Mutating a minibinder against a DUF2004 domain protein

A tryptophan, set in a loop between an aspartate and a phenylalanine, is the most distinctive residue of this site on the DUF2004 domain-containing protein from Exiguobacterium. The binder is a 94-residue minibinder. Every structure and binding outcome here is a computed prediction, and none comes from an assay.

Target sequence: MHYDLMENKTFIPMFEQFLKEGTKLTVWFPNEVTVGQADALIEEAEELFGVTAEVIDDPQSFGKALLLPYLTERETREDDFVRYETVMTEEVKAVLRELTLPMMTDGDFAVLYSYRIDVPNGFLFVEDWFNAEVSLET

Starting binder: SREAEVTLVDGNGDEIDITIELVSENLVIIIVEVKGHKLRATVERIGKNRIEIIGLIETPGDIEDPKEERRIIRKVRLYFQYVYNLVYNGYRNQ

Modelled complex:
């Protein structure tokens, strides 16, 4: 089954079924530009909109920073993505909700580009920000 | 109108060309291009905390290897989302 998660509150109950203690969370983050180059883009945007640095931020770097303390790097691919894994604990659930629920409730932009949750009876795989593939067996 | 142009180089050595053009107070054009693959979006501010894509054109690059083409498309879309988020935050905090 495939779902679009953007502003889709009705998906939240299904999403919560995947947040089970002890399950595996997999997250993919792209190779990032260097810190100095990312700052240059942010500075240009600040100047364009006439705002200060603390109010324009990279949500994806924020999401990575919030999850990274729990993540183990597994695969460094030749392409643009690095795969990370962690075990679903209460702390990881809280972070994952903070990073994903605003998109489903209020249509805020997704912070995580791609992630997967594997449970004993299926999986949730989100790609391209909001394209979810769900498999659940009863 | 005002414009920002930035070229980024990522960890794989790929150049990402980004243009943000403030066409009018509530209308922005975002262009992201990598190896000829270009995504151009017209974005309208429809409220203090709301923006909307009202036009989107994706132009394929001249990339022969299908594996490389998929990699580049994902990168363009990834950086497009990043820039779209910057525009959202720019408007929200004016």
């Amino acid at each position: 089954m495939h779902y679009d998660l953007m502003e889709n509150k009705t998906f939240i109950p299904m999403f919560e079924q995947f947040l089970k203690e002890g399950t595996k969370l997999t997250v993919w983050f792209p190779n990032e530009v260097t810190v100095g180059q990312a700052d240059a883009l942010i500075e240009e945007a600040e100047e364009l909109f006439g705002v200060t640095a603390e109010v324009i931020d990279d949500p994806q770097s924020f999401g990575k920073a919030l999850l990274l303390p729990y993540l183990t790097e597994r695969e460094t691919r030749e392409d643009d993505f690095v795969r990370y894994e962690t075990v679903m604990t209460e702390e990881v659930k809280a972070v994952l909700r903070e990073l994903t629920l605003p998109m489903m409730t209020d249509g805020d932009f997704a912070v995580l580009y791609s992630y997967r949750i594997d449970v004993p009876n299926g999986f949730l795989f989100v790609e391209d920000w909001f394209n979810a593939e769900v498999s659940l067996e009863t | 109108s005002r414009e920002a142009e930035v070229t980024l180089v990522d960890g794989n050595g790929d150049e990402i060309d980004i243009t943000i053009e403030l066409v009018s107070e509530n209308l922005v054009i975002i262009i992201v291009e990598v190896k000829g693959h270009k995504l151009r979006a017209t974005v309208e501010r429809i409220g203090k905390n709301r923006i909307e894509i009202i036009g989107l054109i994706e132009t394929p690059g001249d990339i022969e290897d299908p594996k490389e083409e998929r990699r580049i498309i994902r990168k363009v879309r990834l950086y497009f989302q990043y820039v779209y988020n910057l525009v959202y935050n720019g408007y929200r905090n004016q």

Consider Leu78 to Val, in the binder's helix. Predicted affinity is neither raised nor lowered relative to the start. Neither design settles into a reliable pose, so the smaller side chain cannot be tied to any contact. The start remains the best design so far.

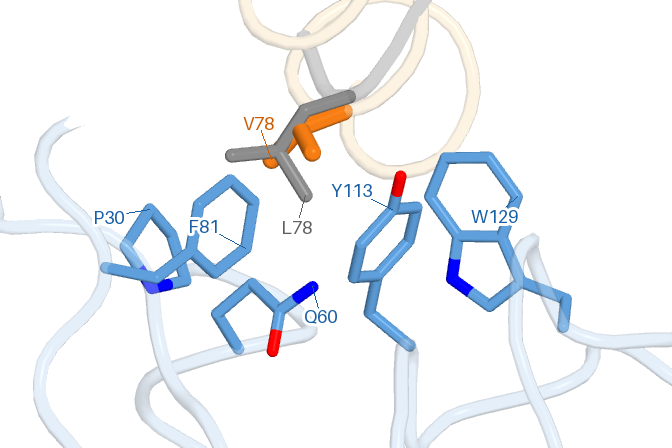
Leu78 to Val near target Phe81 and Tyr113, with the old side chain gray, the new one orange and target residues blue. The close-ups each come from a single predicted structure, whose polar contacts are dashed; a bond that most other predictions lack is treated as absent in the text.

The takeaway for Leu78 to Gly with Leu86 to Ile is that predicted binding holds steady. Glycine removes a helix side chain and isoleucine reshapes another, but the pose stays uncertain and neither is kept.

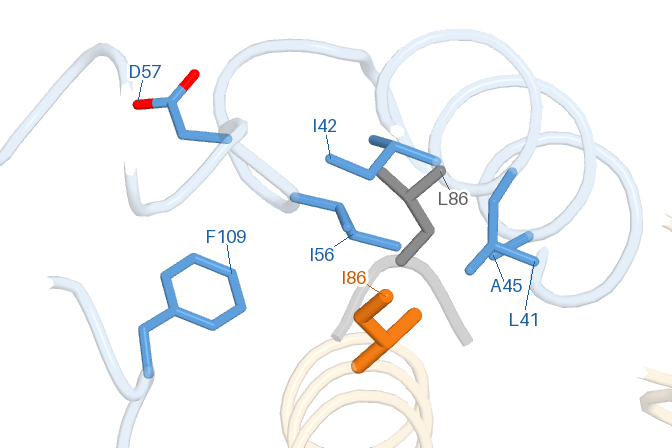
Leu86 to Ile near target Leu41, Ile42 and Ala45.

Arg2 to Ser with Val28 to Met is a predicted loss for binding. The pair removes a charge from the binder's first strand and lengthens a hydrophobic side chain in its third. No dependable contacts explain the drop.

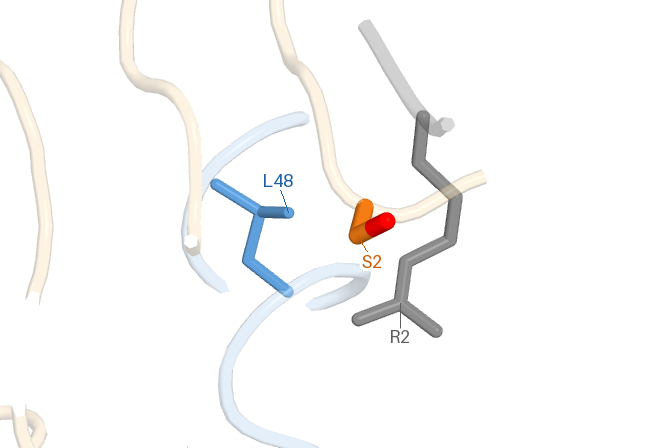
Arg2 to Ser near target Leu48.

With Arg74 to Ser and Val87 to Pro, modelled affinity is lowered. Proline may disrupt the binder's helix, though the pose is unresolved and the lost arginine could also matter.

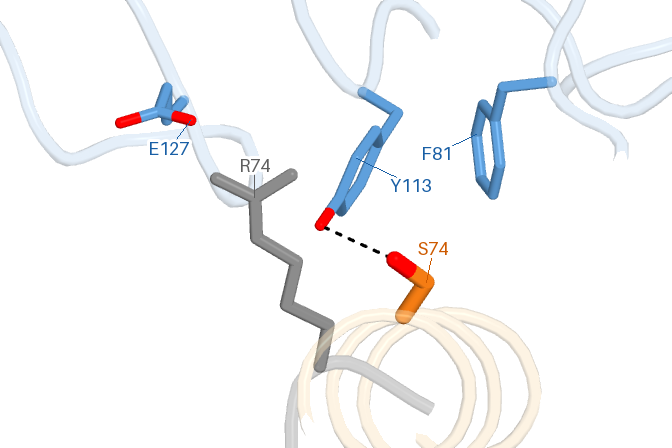
Arg74 to Ser near target Phe81, Tyr113 and Glu127.

For Tyr82 to Trp, expected binding holds steady. A larger ring on the helix still leaves the binder without a clear placement, and it is not retained.

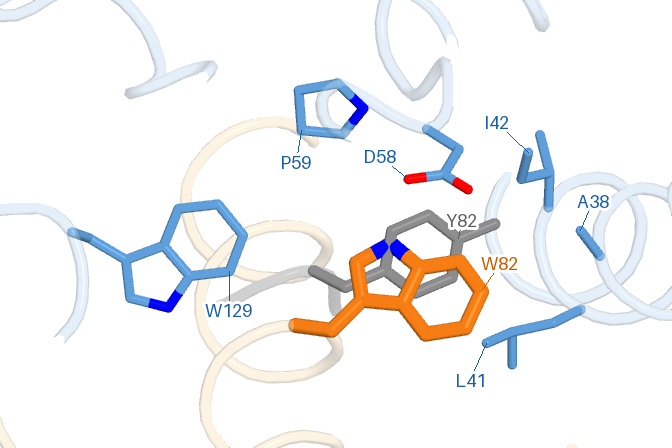
Tyr82 to Trp near target Ala38, Leu41 and Pro59.

Arg71 to Gln with Val87 to Phe is a computed loss. The helix gives up a charge and gains an aromatic ring, and no trustworthy pose shows which is responsible.

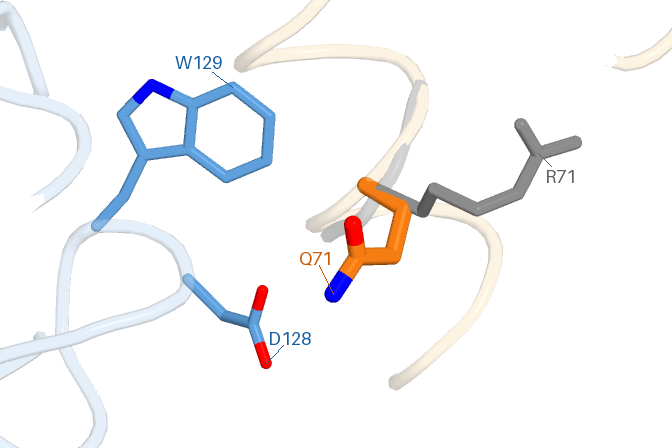
Arg71 to Gln near target Asp128 and Trp129, with the old binder overlaid on the new pose.

Consider Val9 to Leu, in the first strand, with Val87 to Tyr. Predicted affinity falls below that of the start. Both side chains grow, again without interpretable contacts.

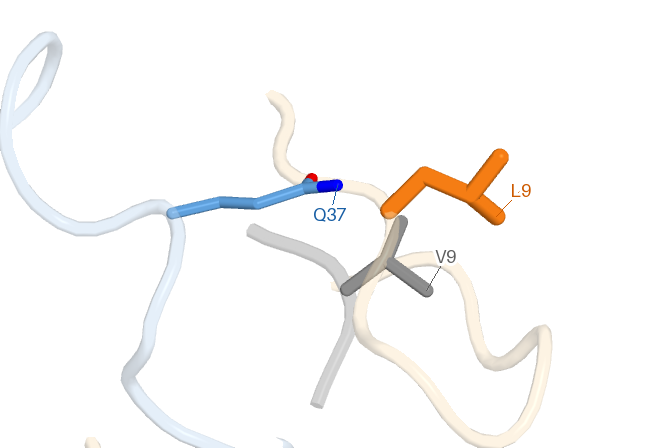
Val9 to Leu near target Gln37.

The takeaway for Gly90 to Gln is that modelled binding is about unchanged. Glutamine generally suits a helix better than glycine, but this polar side chain does not establish a pose, and the start stands.

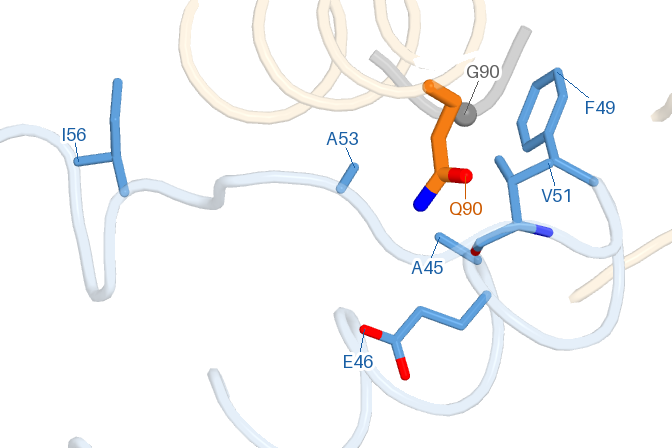
Gly90 to Gln near target Ala45, Phe49 and Val51.

Ile20 to Tyr, in the second strand, with Val87 to Phe is a predicted loss, with the pose still uncertain. Every mutant that replaces Val87 fares worse. This suggests a poor tolerance for rings or proline there, although each also carries a second mutation.

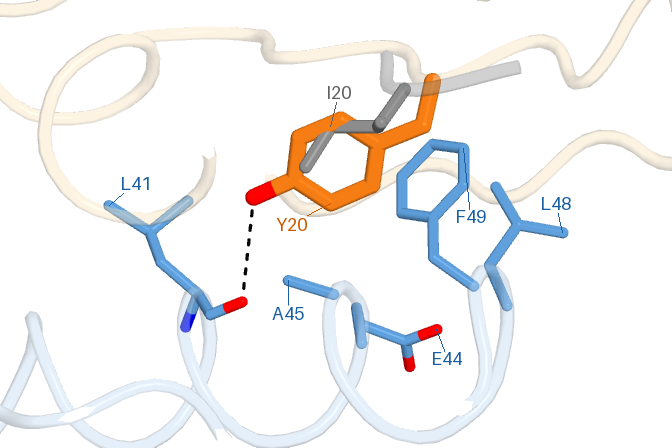
Ile20 to Tyr near target Leu41, Leu48 and Phe49, with the old binder superimposed on the new pose.

With Val28 to Ile and Gly90 to Leu, predicted affinity is raised greatly. A well-defined pose appears, in which binder Ile28 rests against target Phe49 and binder Leu90 nestles among target Ala45, Glu46, Phe49, Val51 and Ala53. Since glutamine at 90 made no difference, covering this largely hydrophobic patch probably matters more than simply replacing glycine. Neither mutation is tested alone, and both carry forward in the new best design so far.

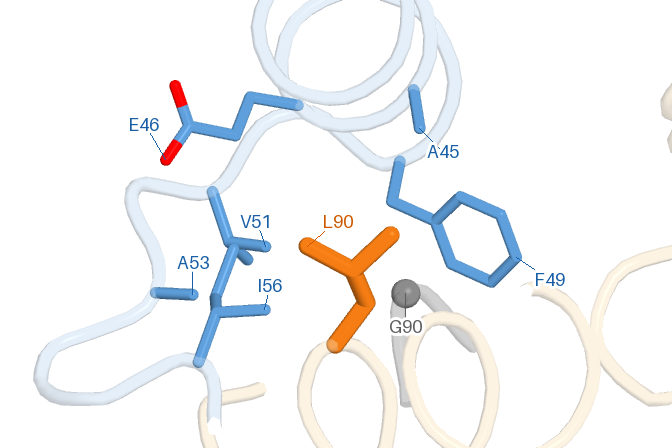
Gly90 to Leu among target Ala45, Glu46, Phe49, Val51 and Ala53.

For Glu3 to Arg with Tyr82 to Arg, computed binding improves by a large margin. Binder residue 3 only grazes target Leu48 in either form. Binder Tyr82 lay against target Ala38, Leu41 and Pro59, whereas Arg82 hydrogen-bonds to the backbone of target Gly36. Binder Gly11 also gains a backbone-to-backbone hydrogen bond with target Thr34, while binder Asp10 and Asn12 meet target Val35 and Thr34.

Binder Lys67 loses its salt bridge to target Glu78, but binder Arg74 no longer sits close to the like charge of target Arg77. A better fit along the target's Thr34 to Gly36 loop may explain the gain, though the credit cannot be divided. Both arginines are kept.

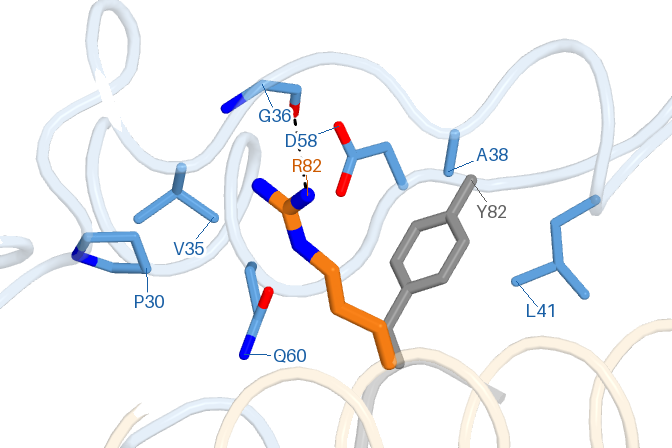
Tyr82 to Arg near target Val35, Gly36, Ala38 and Leu41.

Tyr79 to Glu with Asn93 to Ser is a large predicted loss against the best design so far. Binder Tyr79 covered target Val35, while the glutamate scarcely reaches target Thr34, and the backbone bond from binder Gly11 to Thr34 disappears. Binder Ser93 sits more closely against target Val51 than the asparagine did. Binder Arg74 gains salt bridges to target Asp79 and Glu127 but again approaches target Arg77. Loosening the hold on the Val35 loop is the likelier cause, and the pair is dropped.

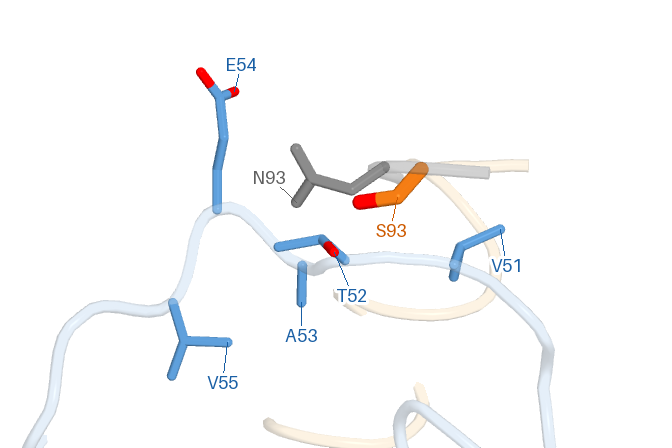
Asn93 to Ser near target Val51 and Ala53.

Consider Tyr88 to Leu, in the binder's helix. Modelled affinity is raised relative to the best design so far. Leucine keeps the tyrosine's packing against target Asp108 and Phe109 but gives up its hydrogen bond to Asp108. Binder Arg92 now forms a salt bridge with that aspartate, and binder Arg50 bonds to the backbone of target Asp106. Binder Tyr84 loses its bond to the backbone of target Gly107, and binder Asp10 leaves target Val35. The smaller side chain plausibly lets the arginines engage this acidic stretch, and Leu88 is carried forward.

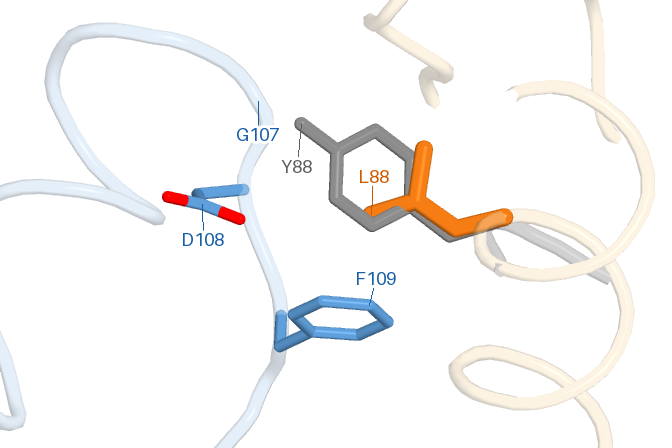
Tyr88 to Leu beside target Gly107, Asp108 and Phe109.

The takeaway for Ile51 to Val with Gln81 to Glu is that predicted binding deteriorates. Binder residue 51, in the fifth strand, merely brushes target Gly107 either way. Binder Gln81 hydrogen-bonded to target Gln60 and the backbone of Ala110 and Leu112. Glutamate retains the Gln60 bond but loses those backbone bonds and the packing on target Tyr113. Unlike an amide, a carboxylate cannot donate hydrogen bonds to backbone carbonyls, which probably accounts for the decline, although the valine is not ruled out. Neither is kept.

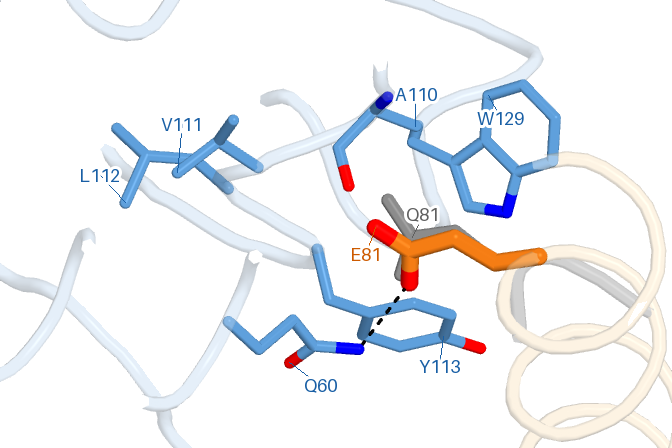
Gln81 to Glu among target Gln60, Ala110, Leu112, Tyr113 and Trp129.

Lys75 to Tyr with Leu86 to Ile is predicted to be binding-neutral. Binder residue 75 trades a salt bridge with target Asp80 for packing on target Thr34 and Phe81 and a hydrogen bond to the Asp79 backbone. Binder Ile86 keeps the leucine's contacts with target Leu41 and Ile42 but loses Ala45. The gains and losses appear to cancel, and the best design so far stands.

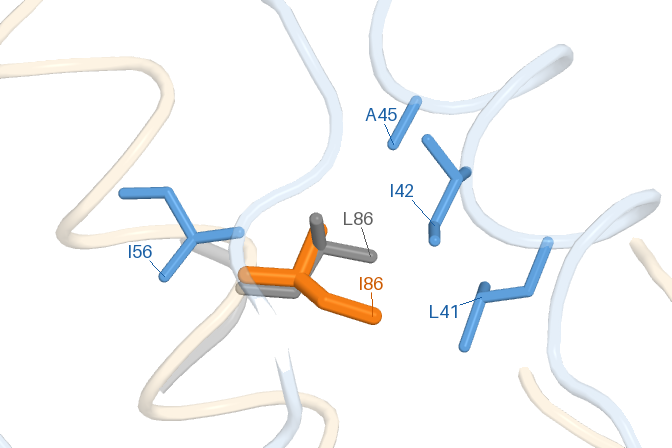
Leu86 to Ile beside target Leu41, Ile42 and Ala45.

With Asn89 to Asp and Asn93 to Leu, expected affinity is neither raised nor lowered. Binder residue 89 stays on target Phe109 but leaves Ile56. Binder residue 93 shifts from target Ala53 to Val51, which binder Gln94 no longer touches. The end of the helix seems to exchange contacts without a net benefit, and the pair is not adopted.

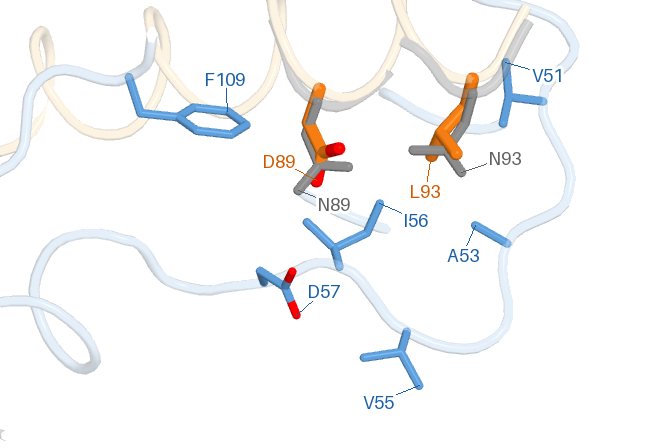
Asn89 to Asp and Asn93 to Leu near target Val51, Ala53, Ile56 and Phe109.

The best design overall is the Tyr88 to Leu mutant, which also carries Glu3 to Arg, Val28 to Ile, Tyr82 to Arg and Gly90 to Leu. It has a confidently modelled interface and is predicted to bind far better than the start.

Final binder: SRRAEVTLVDGNGDEIDITIELVSENLIIIIVEVKGHKLRATVERIGKNRIEIIGLIETPGDIEDPKEERRIIRKVRLYFQRVYNLVLNLYRNQ

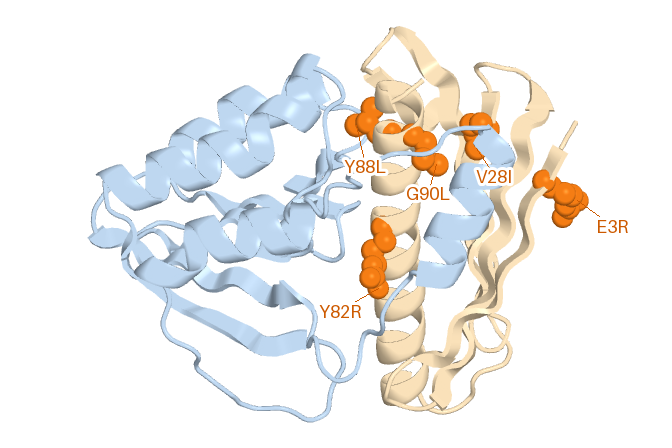
The whole final complex, with the target pale blue, the binder pale orange and side chains that differ from the start as orange spheres.

The predictions favor a binder that covers the hydrophobic patch around target Phe49, using Leu90 and Ile28 with Val87 alongside. Along the target's Thr34 to Gly36 loop, they favor a ring at binder 79 and the design in which Arg82 reaches the backbone. At binder 81 they favor a neutral amide that bonds to the backbone of target Ala110 and Leu112. Beside target Asp108 and Phe109 they prefer leucine to tyrosine at binder 88, with Arg92 supplying the countercharge. In the final model, binder Phe80 and Tyr84 lie against target Trp129, though neither is varied.

The predictions weigh against acidic residues at binder 79 and 81 and against proline or aromatic rings at 87, all on evidence from paired mutations. Although this target is acidic, added salt bridges do not appear to make up for lost packing and backbone hydrogen bonds.